# Antibody mutations against a Brucella winged helix-turn-helix regulator

The target is a winged helix-turn-helix transcriptional regulator from Brucella: MTIHHNYSELNENALSTARFLVGFANPTRLRILSRLLDGECSVGDMAEWLNISQSALSQHLAKLRELQLVATRRHRQTIFYSAASPHIELLLSTLNGLRLPKADIQDINIGAYPRHA

The starting antibody Fv, numbered sequentially along each chain, is: VH: DVQLQESGPSLVKPSQTLSLTCSVTGDSIKRGYWSWIRKFPGNRLEYMGYVRSSGDTYYNPSLKSRISITRDTSKNQYYLDLNSVTTEDTATYYCANMRRDYWGQGTLVTVSA VL: DIVLTQSPATLSVTPGNSVSLSCRASQSIGLFLHWYQQKSHESPRLLIKYVSQSLSGIPSRFRGRGRGTRFRLSINSVETEDFGMYFCQQRDLKSSTFGGGTKLEIK

A model of the two together, with the target as the first chain:
């Protein structure tokens, strides 16, 4: 085999890597990041699409801003969010190729997720 | 089914503006990045740039002084304007959404006196 | 300024044989390298994204590998429908660069 993968960089950067992954470790944030691959989106449109309150959405967007996964721009009275890292599509594409066990709906629905369908 | 279709003149004179339209059916251009790519004689591809529904654009630096990419979301169309063309702009022009792998069939534009 | 250099420019092969196409980047681009196929009179088609992730419907005889500055596309047992142009492409959030292409032709 001609390829040998060395994880020494990952081990040296474990804290940064773990922080990066926190951005993806939530169903709502996964959907936000996936939508932003198609271009920027206003807060209002995003809340409507996700069917959640703007307050709930704001908490997720704040986390994504803190992790430098999204950027903002203002046009007049509207704030638009956009993807700020080229690694988002790479990771989402990789995760989409995994065969993860399907989550048990009973384990999840006991207050674990927002009302969003 | 999503379809992209280029339209415009097949012959343009040097120093004029090359203007093309991409008509999109089966999907809305209100989301995504809508690009122009060209293929020269000799089979070299060049990425020209994109537009989003907001009007936000990116242009290849080699073309930045001559290129304009615009859109009309009510018609579900986007456009290429390339100013001050020369014979070196002779190419097959494609409209595309590369992330979704949507491509038009391409249109050959010849720049000749 | 990222330059992608593809080699060889032309590759003649008898159907049934295997080939390998090279793409070299002027600086490290990590895994942000994609492969397109363009057959005569057709539009480009994305075969492989992010070095090695095949798109749905792409035959398994197409395999990509590499990282950093050196990338390869392998075609195991070339079929007659495989002849045409192959391009590597680097993409980030905004910009994109194509390699010069490799023409795969029948020997």
């Amino acid at each position: 085999m001609t390829i040998h993968h060395n994880y020494s960089e990952l081990n040296e950067n474990a804290l940064s890597t773990a922080r990066f992954l926190v951005g993806f470790a939530n169903p709502t944030r996964l959907r936000i990041l996936s939508r932003l691959l198609d271009g920027e989106c206003s807060v209002g449109d995003m809340a409507e699409w996700l069917n959640i309150s703007q307050s709930a959405l704001s908490q997720h967007l704040a986390k994504l801003r803190e992790l430098q996964l999204v950027a903002t721009r203002r046009h007049r009275q509207t704030i638009f969010y956009s993807a700020a890292s080229p690694h988002i599509e790479l990771l989402l594409s990789t995760l989409n190729g995994l065969r993860l066990p399907k989550a048990d709906i009973q384990d999840i629905n006991i207050g674990a997720y927002p009302r969003h369908a | 089914d999503v379809q992209l279709q280029e339209s415009g003149p097949s012959l343009v004179k040097p120093s004029q503006t090359l203007s093309l339209t991409c008509s999109v059916t089966g999907d809305s251009i209100k989301r995504g990045y809508w690009s122009w790519i060209r293929k020269f004689p000799g089979n070299r591809l060049e990425y020209m740039g994109y537009v989003r529904s907001s009007g936000d654009t990116y242009y290849n630096p080699s073309l930045k002084s001559r290129i304009s990419i615009t859109r009309d979301t009510s018609k579900n169309q986007y456009y290429l304007d390339l100013n001050s063309v020369t014979t070196e702009d002779t190419a097959t022009y494609y409209c595309a959404n590369m992330r979704r792998d949507y491509w038009g069939q391409g249109t050959l534009v010849t720049v000749s006196a | 300024d990222i330059v992608l250099t593809q080699s060889p420019a032309t590759l003649s092969v008898t159907p049934g044989n295997s080939v390998s196409l090279s793409c070299r980047a002027s600086q490290s681009i990590g895994l942000f390298l994609h492969w397109y196929q363009q057959k005569s009179h057709e539009s480009p088609r994305l075969l492989i994204k992010y070095v090695s992730q095949s798109l749905s419907g792409i035959p398994s005889r197409f395999r990509g590998r590499g990282r950093g500055t050196r990338f390869r596309l392998s075609i195991n047992s070339v079929e007659t429908e495989d002849f045409g142009m192959y391009f590597c492409q680097q993409r980030d959030l905004k910009s994109s660069t194509f390699g010069g292409g490799t023409k795969l032709e029948i020997k």

All structures and binding outcomes described here are computed predictions, not measurements.

## Trial 1. Light-chain p.Leu93Phe

Leu93 in CDR-L3 rests against target Ala84, Ser85 and Pro86. Replacing it with phenylalanine leaves predicted affinity essentially unchanged, and the parent sequence, the best design so far, stays. The ring keeps Ala84 and Pro86 but trades Ser85 for Ala83, apparently an even exchange.

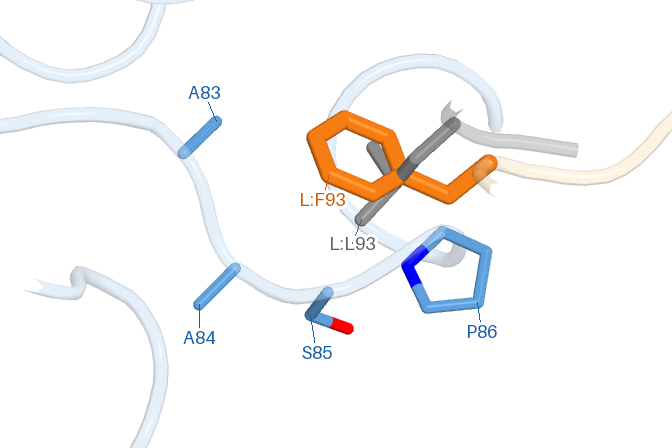
Light-chain p.Leu93Phe beside target Ala83 to Pro86, with the old side chain gray, the new one orange and target residues blue. Throughout, dashed lines are the polar contacts of just the one model drawn; the text counts only contacts that most of the models share.

## Trial 2. Heavy-chain p.Gly32Gln

Gly32 in CDR-H1 forms a backbone-to-backbone hydrogen bond with target Asp38. Glutamine is level with it by the score and is not retained. The backbone bond survives and Gln32 adds packing against Asp38, but heavy-chain Arg31 loses its salt bridge to that residue, which may cancel any benefit.

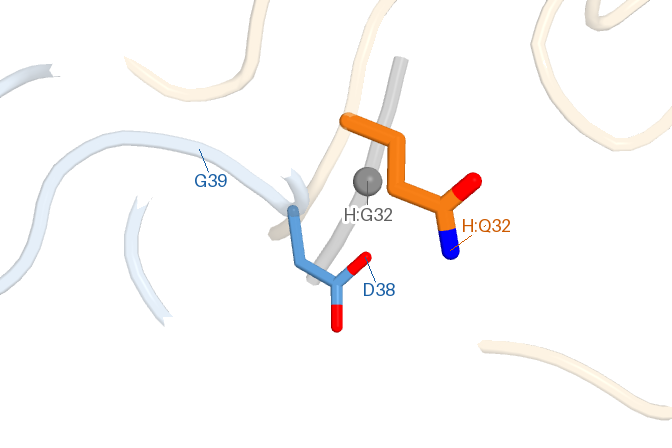
Heavy-chain p.Gly32Gln with target Asp38 and Gly39.

## Trial 3. Heavy-chain p.Arg99His

Arg99 in CDR-H3 lies against target Leu37 and Glu89 and forms salt bridges with Asp38 and Glu89. Histidine is expected to reduce affinity and is discarded. The model cannot place this variant reliably, so its contacts are unknown. A shorter, mostly neutral side chain is probably a poor partner for these carboxylates.

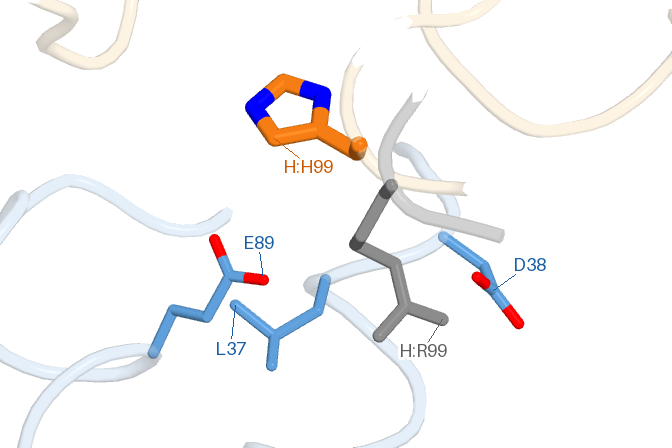
Heavy-chain p.Arg99His with target Leu37, Asp38 and Glu89.

## Trial 4. Light-chain p.Leu31Tyr

Leu31 in CDR-L1 makes a hydrophobic contact with target Leu90. Tyrosine brings a predicted loss, so leucine stays. Again the binding arrangement is uncertain; the larger, more polar ring may fit poorly where the leucines meet.

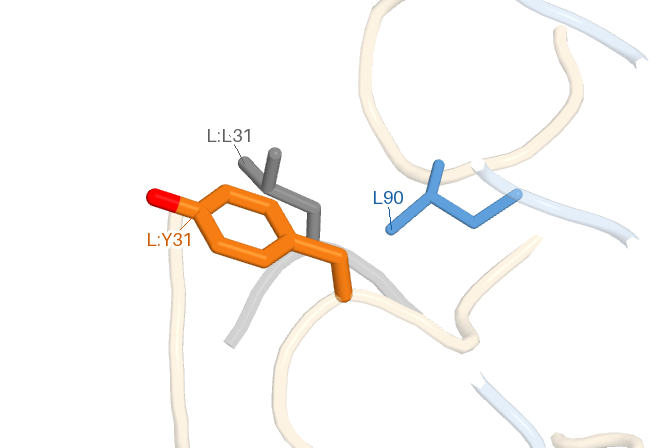
Light-chain p.Leu31Tyr with target Leu90.

## Trial 5. Light-chain p.Gly30Glu

Gly30 in CDR-L1 has no consistent contact with the target. The glutamate variant is superior by the score and becomes the parent sequence. Glu30 hydrogen-bonds to target His87, and the predicted gain plausibly comes from giving that imidazole a polar partner where glycine offered no side chain.

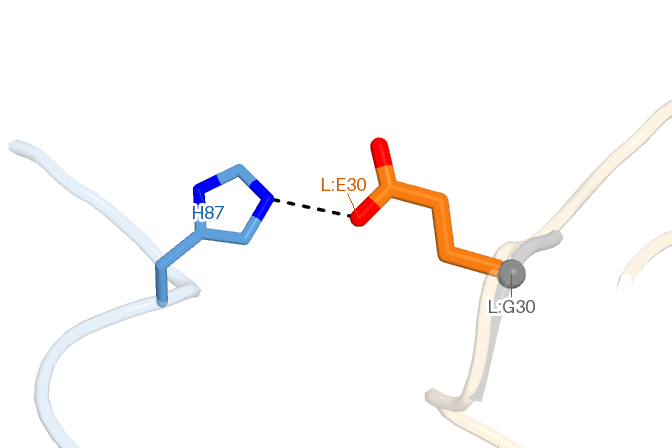
Light-chain p.Gly30Glu with target His87.

## Trial 6. Light-chain p.Phe32Tyr/p.Tyr50Trp

Phe32 in CDR-L1 covers target Pro86, His87 and Leu90. Tyr50 in CDR-L2 lies along target Glu89, Leu90 and Ser93 and hydrogen-bonds to Glu89. Together the mutations are expected to reduce affinity, and neither is kept.

Both new rings preserve the packing, but Trp50 lacks the bond to Glu89. Tyr32 bonds to His87 while light-chain Glu30 ceases to, suggesting one partner merely displaces another. Either mutation could be responsible.

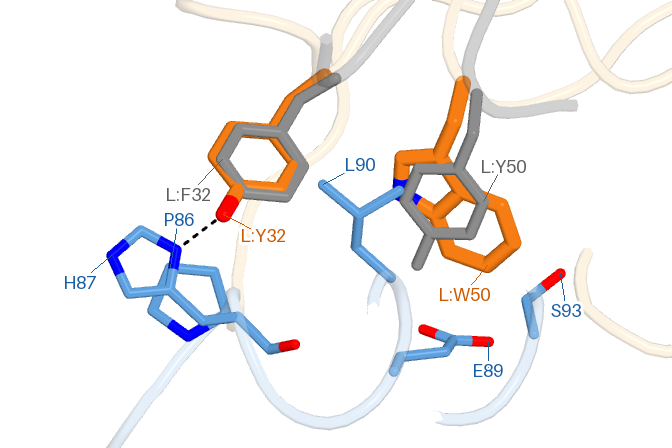
Light-chain p.Phe32Tyr/p.Tyr50Trp with target Pro86, His87, Glu89, Leu90 and Ser93.

## Trial 7. Light-chain p.Phe32Thr/p.Gln53Leu

Phe32 again starts against target Pro86, His87 and Leu90, while Gln53 in CDR-L2 touches target Ser93 and hydrogen-bonds to it and Thr94. This pair produces a large predicted loss and is dropped.

Thr32 reaches only Pro86, and Leu53 meets Leu90 but cannot replace the amide's hydrogen bonds. Light-chain Tyr50 also loses contact with Ser93, and light-chain Leu93 with Pro86. The patch seems to loosen broadly, though each mutation's share is unknown.

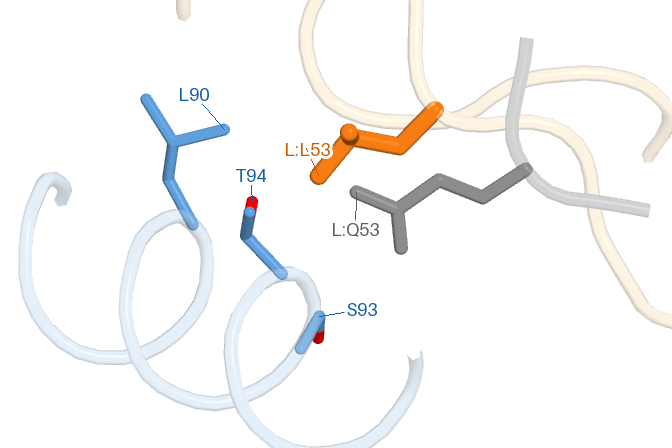
Light-chain p.Gln53Leu with target Leu90, Ser93 and Thr94.

## Trial 8. Heavy-chain p.Arg31Ser

Arg31 in CDR-H1 presses against target Arg35 and Asp38, forming a salt bridge with the aspartate while sitting near the arginine's like charge. Serine is inferior by the score, so the parent sequence stands. Ser31 only grazes Asp38. Relief of repulsion apparently fails to repay the lost packing and salt bridge.

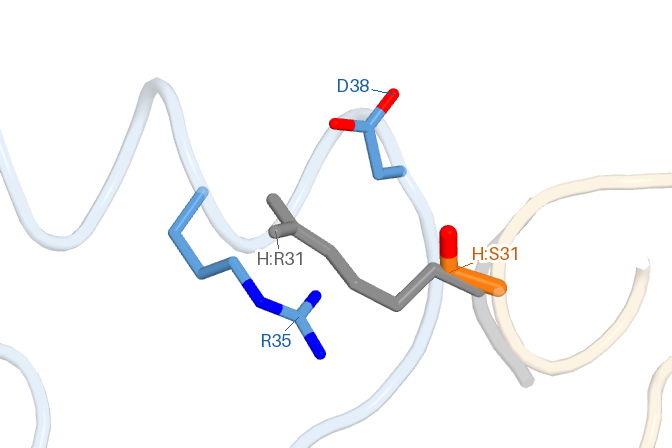
Heavy-chain p.Arg31Ser with target Arg35 and Asp38.

## Trial 9. Heavy-chain p.Ser54Arg

Ser54 in CDR-H2 makes only glancing contact with target Glu40 and Arg73. Arginine gives no clear change in predicted affinity and is not adopted. It reaches target Phe80, and heavy-chain Ser53 gains a hydrogen bond to the Glu40 backbone, but the new positive charge near Arg73 may offset these additions.

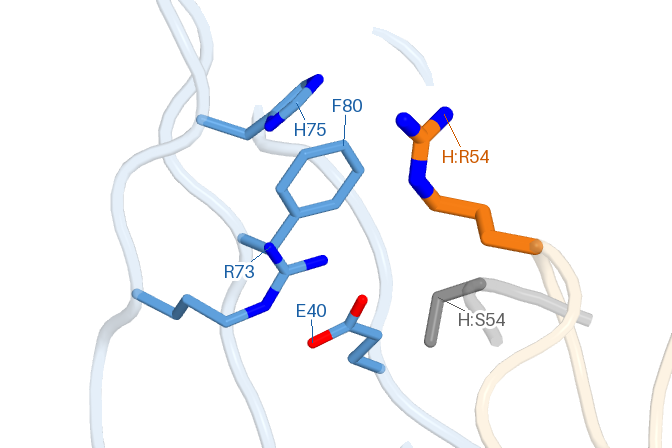
Heavy-chain p.Ser54Arg with target Glu40, Arg73, His75 and Phe80.

## Trial 10. Light-chain p.Glu30Phe

Glu30 holds the hydrogen bond to target His87. Exchanging it for phenylalanine yields a predicted loss, and glutamate remains. Phe30 settles against His87 and Leu90 but cannot accept that bond. With glycine also inferior, this position seems to reward polar pairing more than bulk.

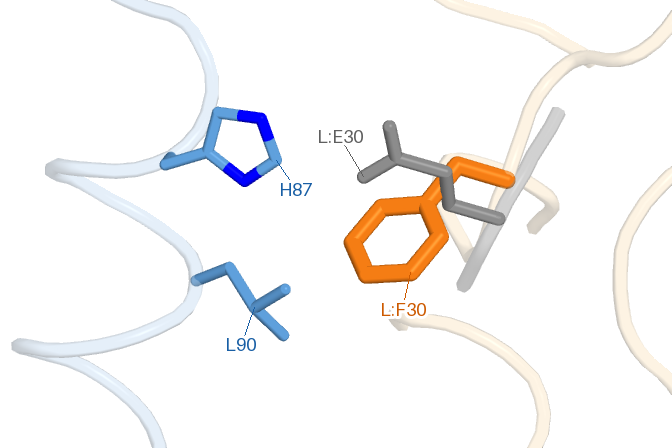
Light-chain p.Glu30Phe with target His87 and Leu90.

## Trial 11. Heavy-chain p.Arg31Leu/p.Arg52Asp

Arg31 contacts target Arg35 and forms its salt bridge with Asp38; Arg52 in CDR-H2 just brushes target Gly39 and Glu40. The combination is expected to enhance affinity and becomes the parent sequence.

Leu31 only skims target Arg35, Asp38 and Trp49, and Asp52 sits near the like charge of Glu40, so their own contacts hardly explain the result. However, heavy-chain Ser53 now bonds to the Glu40 backbone and Ser54 packs against Glu40. The loop may be better seated, but neither mutation can be credited alone.

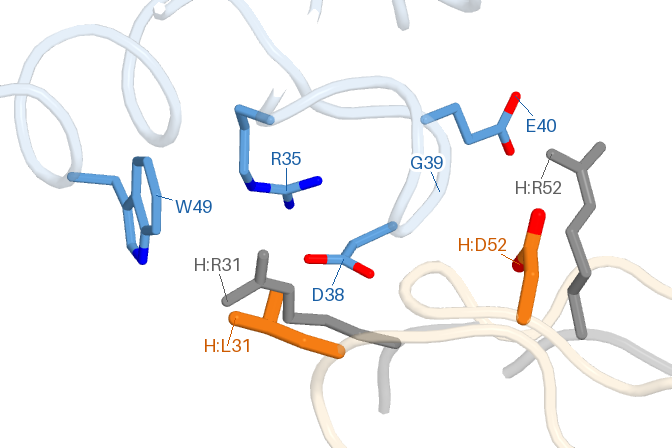
Heavy-chain p.Arg31Leu/p.Arg52Asp with target Arg35, Asp38, Gly39, Glu40 and Trp49.

## Trial 12. Heavy-chain p.Tyr33His

Tyr33 in CDR-H1 leans on target Asp38 and Gly39. Histidine is about equal by the score, and tyrosine is retained. The smaller ring only lightly touches Leu37, Asp38 and Gly39, suggesting that close packing here contributes little.

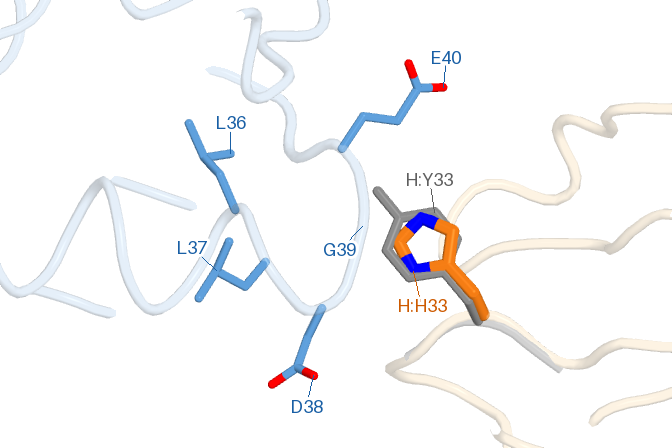
Heavy-chain p.Tyr33His with target Leu36 to Glu40.

## Trial 13. Light-chain p.Phe32Asp

This time Phe32, lying across target Pro86, His87 and Leu90, is mutated alone. Aspartate is expected to reduce affinity sharply and is rejected. No dependable binding geometry emerges, but a short, charged group would likely cover this largely nonpolar surface poorly and be costly to bury.

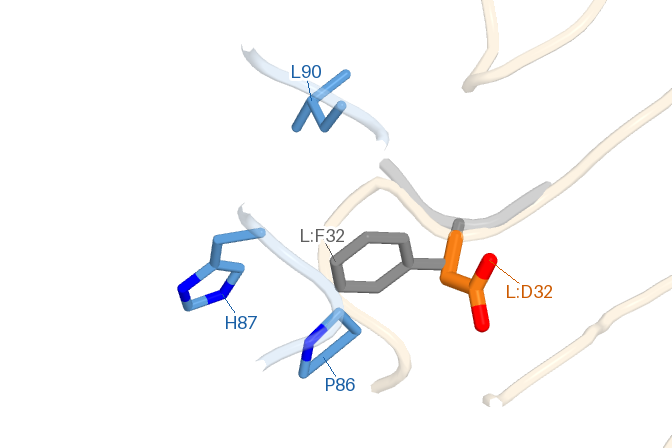
Light-chain p.Phe32Asp with target Pro86, His87 and Leu90.

## Trial 14. Heavy-chain p.Asp56Arg

Asp56 in CDR-H2 forms a salt bridge with target Arg73 but lies near the like charge of target Glu40. Reversing its charge gives a predicted gain, and the mutation joins the parent sequence.

Arg56 packs against Arg73 despite their shared charge, and heavy-chain Asp52 is no longer close to Glu40. Easing the crowding of acids around Glu40 may outweigh the lost salt bridge. Arginines can also stack their flat guanidinium groups, though that remains conjecture here.

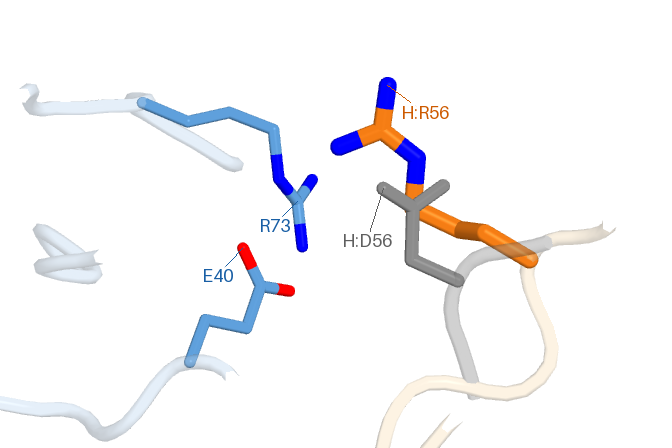
Heavy-chain p.Asp56Arg with target Glu40 and Arg73.

## Trial 15. Light-chain p.Phe32Met

Phe32 still spans target Pro86, His87 and Leu90. With methionine, predicted affinity is about the same, and the parent sequence is unchanged. Met32 keeps Pro86 and His87 but misses Leu90, and light-chain Gln53 stops packing against target Ser93. Given the aspartate result, nonpolar bulk appears to matter more than aromaticity.

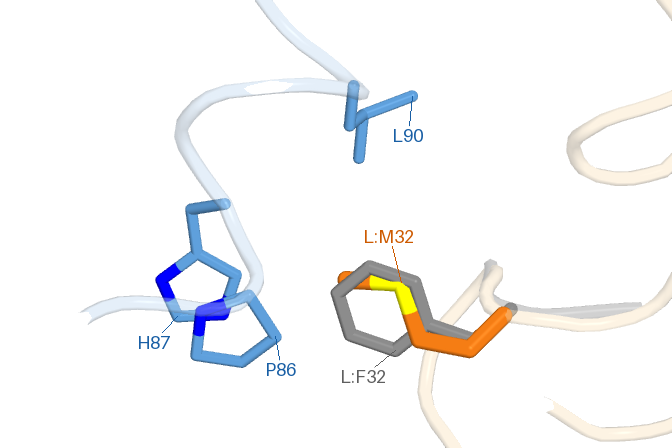
Light-chain p.Phe32Met with target Pro86, His87 and Leu90.

## Trial 16. Heavy-chain p.Ser53Asn/p.Ser54Arg

In the current parent sequence, Ser53 lightly touches target Asp38, Gly39 and Glu40, while Ser54 packs against Glu40 and hydrogen-bonds to it. The double mutation is neutral by the score and is not carried forward.

Asn53 contacts Gly39 and bonds to the Glu40 backbone. Arg54 lies against Glu40 and target Phe80 and forms a salt bridge with Glu40. As in trial 9, its nearness to Arg73 may counter the added contacts.

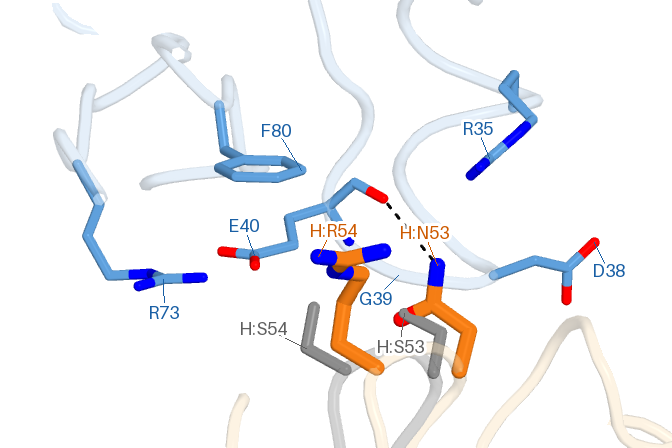
Heavy-chain p.Ser53Asn/p.Ser54Arg with target Gly39, Glu40, Arg73 and Phe80.

## The final design

The best design is that of trial 14, combining light-chain p.Gly30Glu with heavy-chain p.Arg31Leu/p.Arg52Asp/p.Asp56Arg. It is far superior to the start by the score, and its interface is predicted with confidence.

Its sequence is: VH: DVQLQESGPSLVKPSQTLSLTCSVTGDSIKLGYWSWIRKFPGNRLEYMGYVDSSGRTYYNPSLKSRISITRDTSKNQYYLDLNSVTTEDTATYYCANMRRDYWGQGTLVTVSA VL: DIVLTQSPATLSVTPGNSVSLSCRASQSIELFLHWYQQKSHESPRLLIKYVSQSLSGIPSRFRGRGRGTRFRLSINSVETEDFGMYFCQQRDLKSSTFGGGTKLEIK

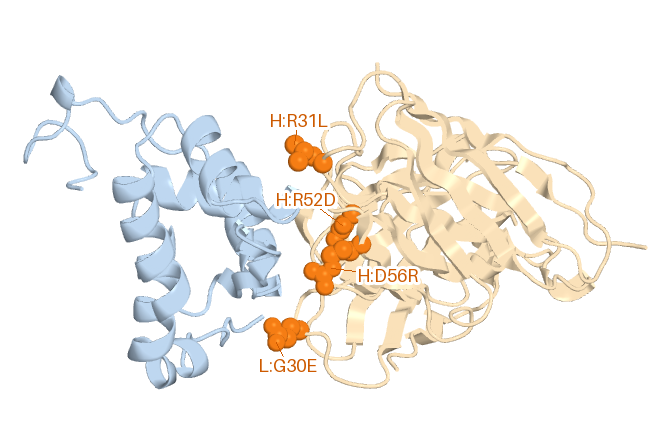
The final complex, with the target pale blue, the binder pale orange and side chains differing from the start as orange spheres.

## What the predictions favor

On the target helix bearing Pro86, His87 and Leu90, the predictions favor nonpolar cover bordered by hydrogen bonds. Light-chain position 32 suits phenylalanine or methionine, position 31 leucine, and position 93 leucine or phenylalanine. Light-chain Glu30 supplies the polar partner for His87. Light-chain Tyr50 bonds to Glu89 and Gln53 to Ser93 and Thr94; both seem worth preserving, though neither was mutated alone. Light-chain framework residues Lys49 and Arg67 also pair with target Ser93 and Glu9, respectively, but remain untested.

Heavy-chain position 99 favors a long cation, with arginine bridging to target Glu89 and bonding to the Leu37 backbone. Heavy-chain Gly32 holds the backbone of target Asp38, and Ser54 bonds to Glu40. Near Glu40 and Arg73, heavy-chain Arg56 is preferred to aspartate alongside the Leu31/Asp52 pair, so charges are best judged against all their neighbors.

The predictions disfavor aspartate at light-chain 32, tyrosine at light-chain 31, phenylalanine at light-chain 30, histidine at heavy-chain 99 and serine at heavy-chain 31. Added contacts offer little expected benefit when they displace an existing bond or bring a new repulsion.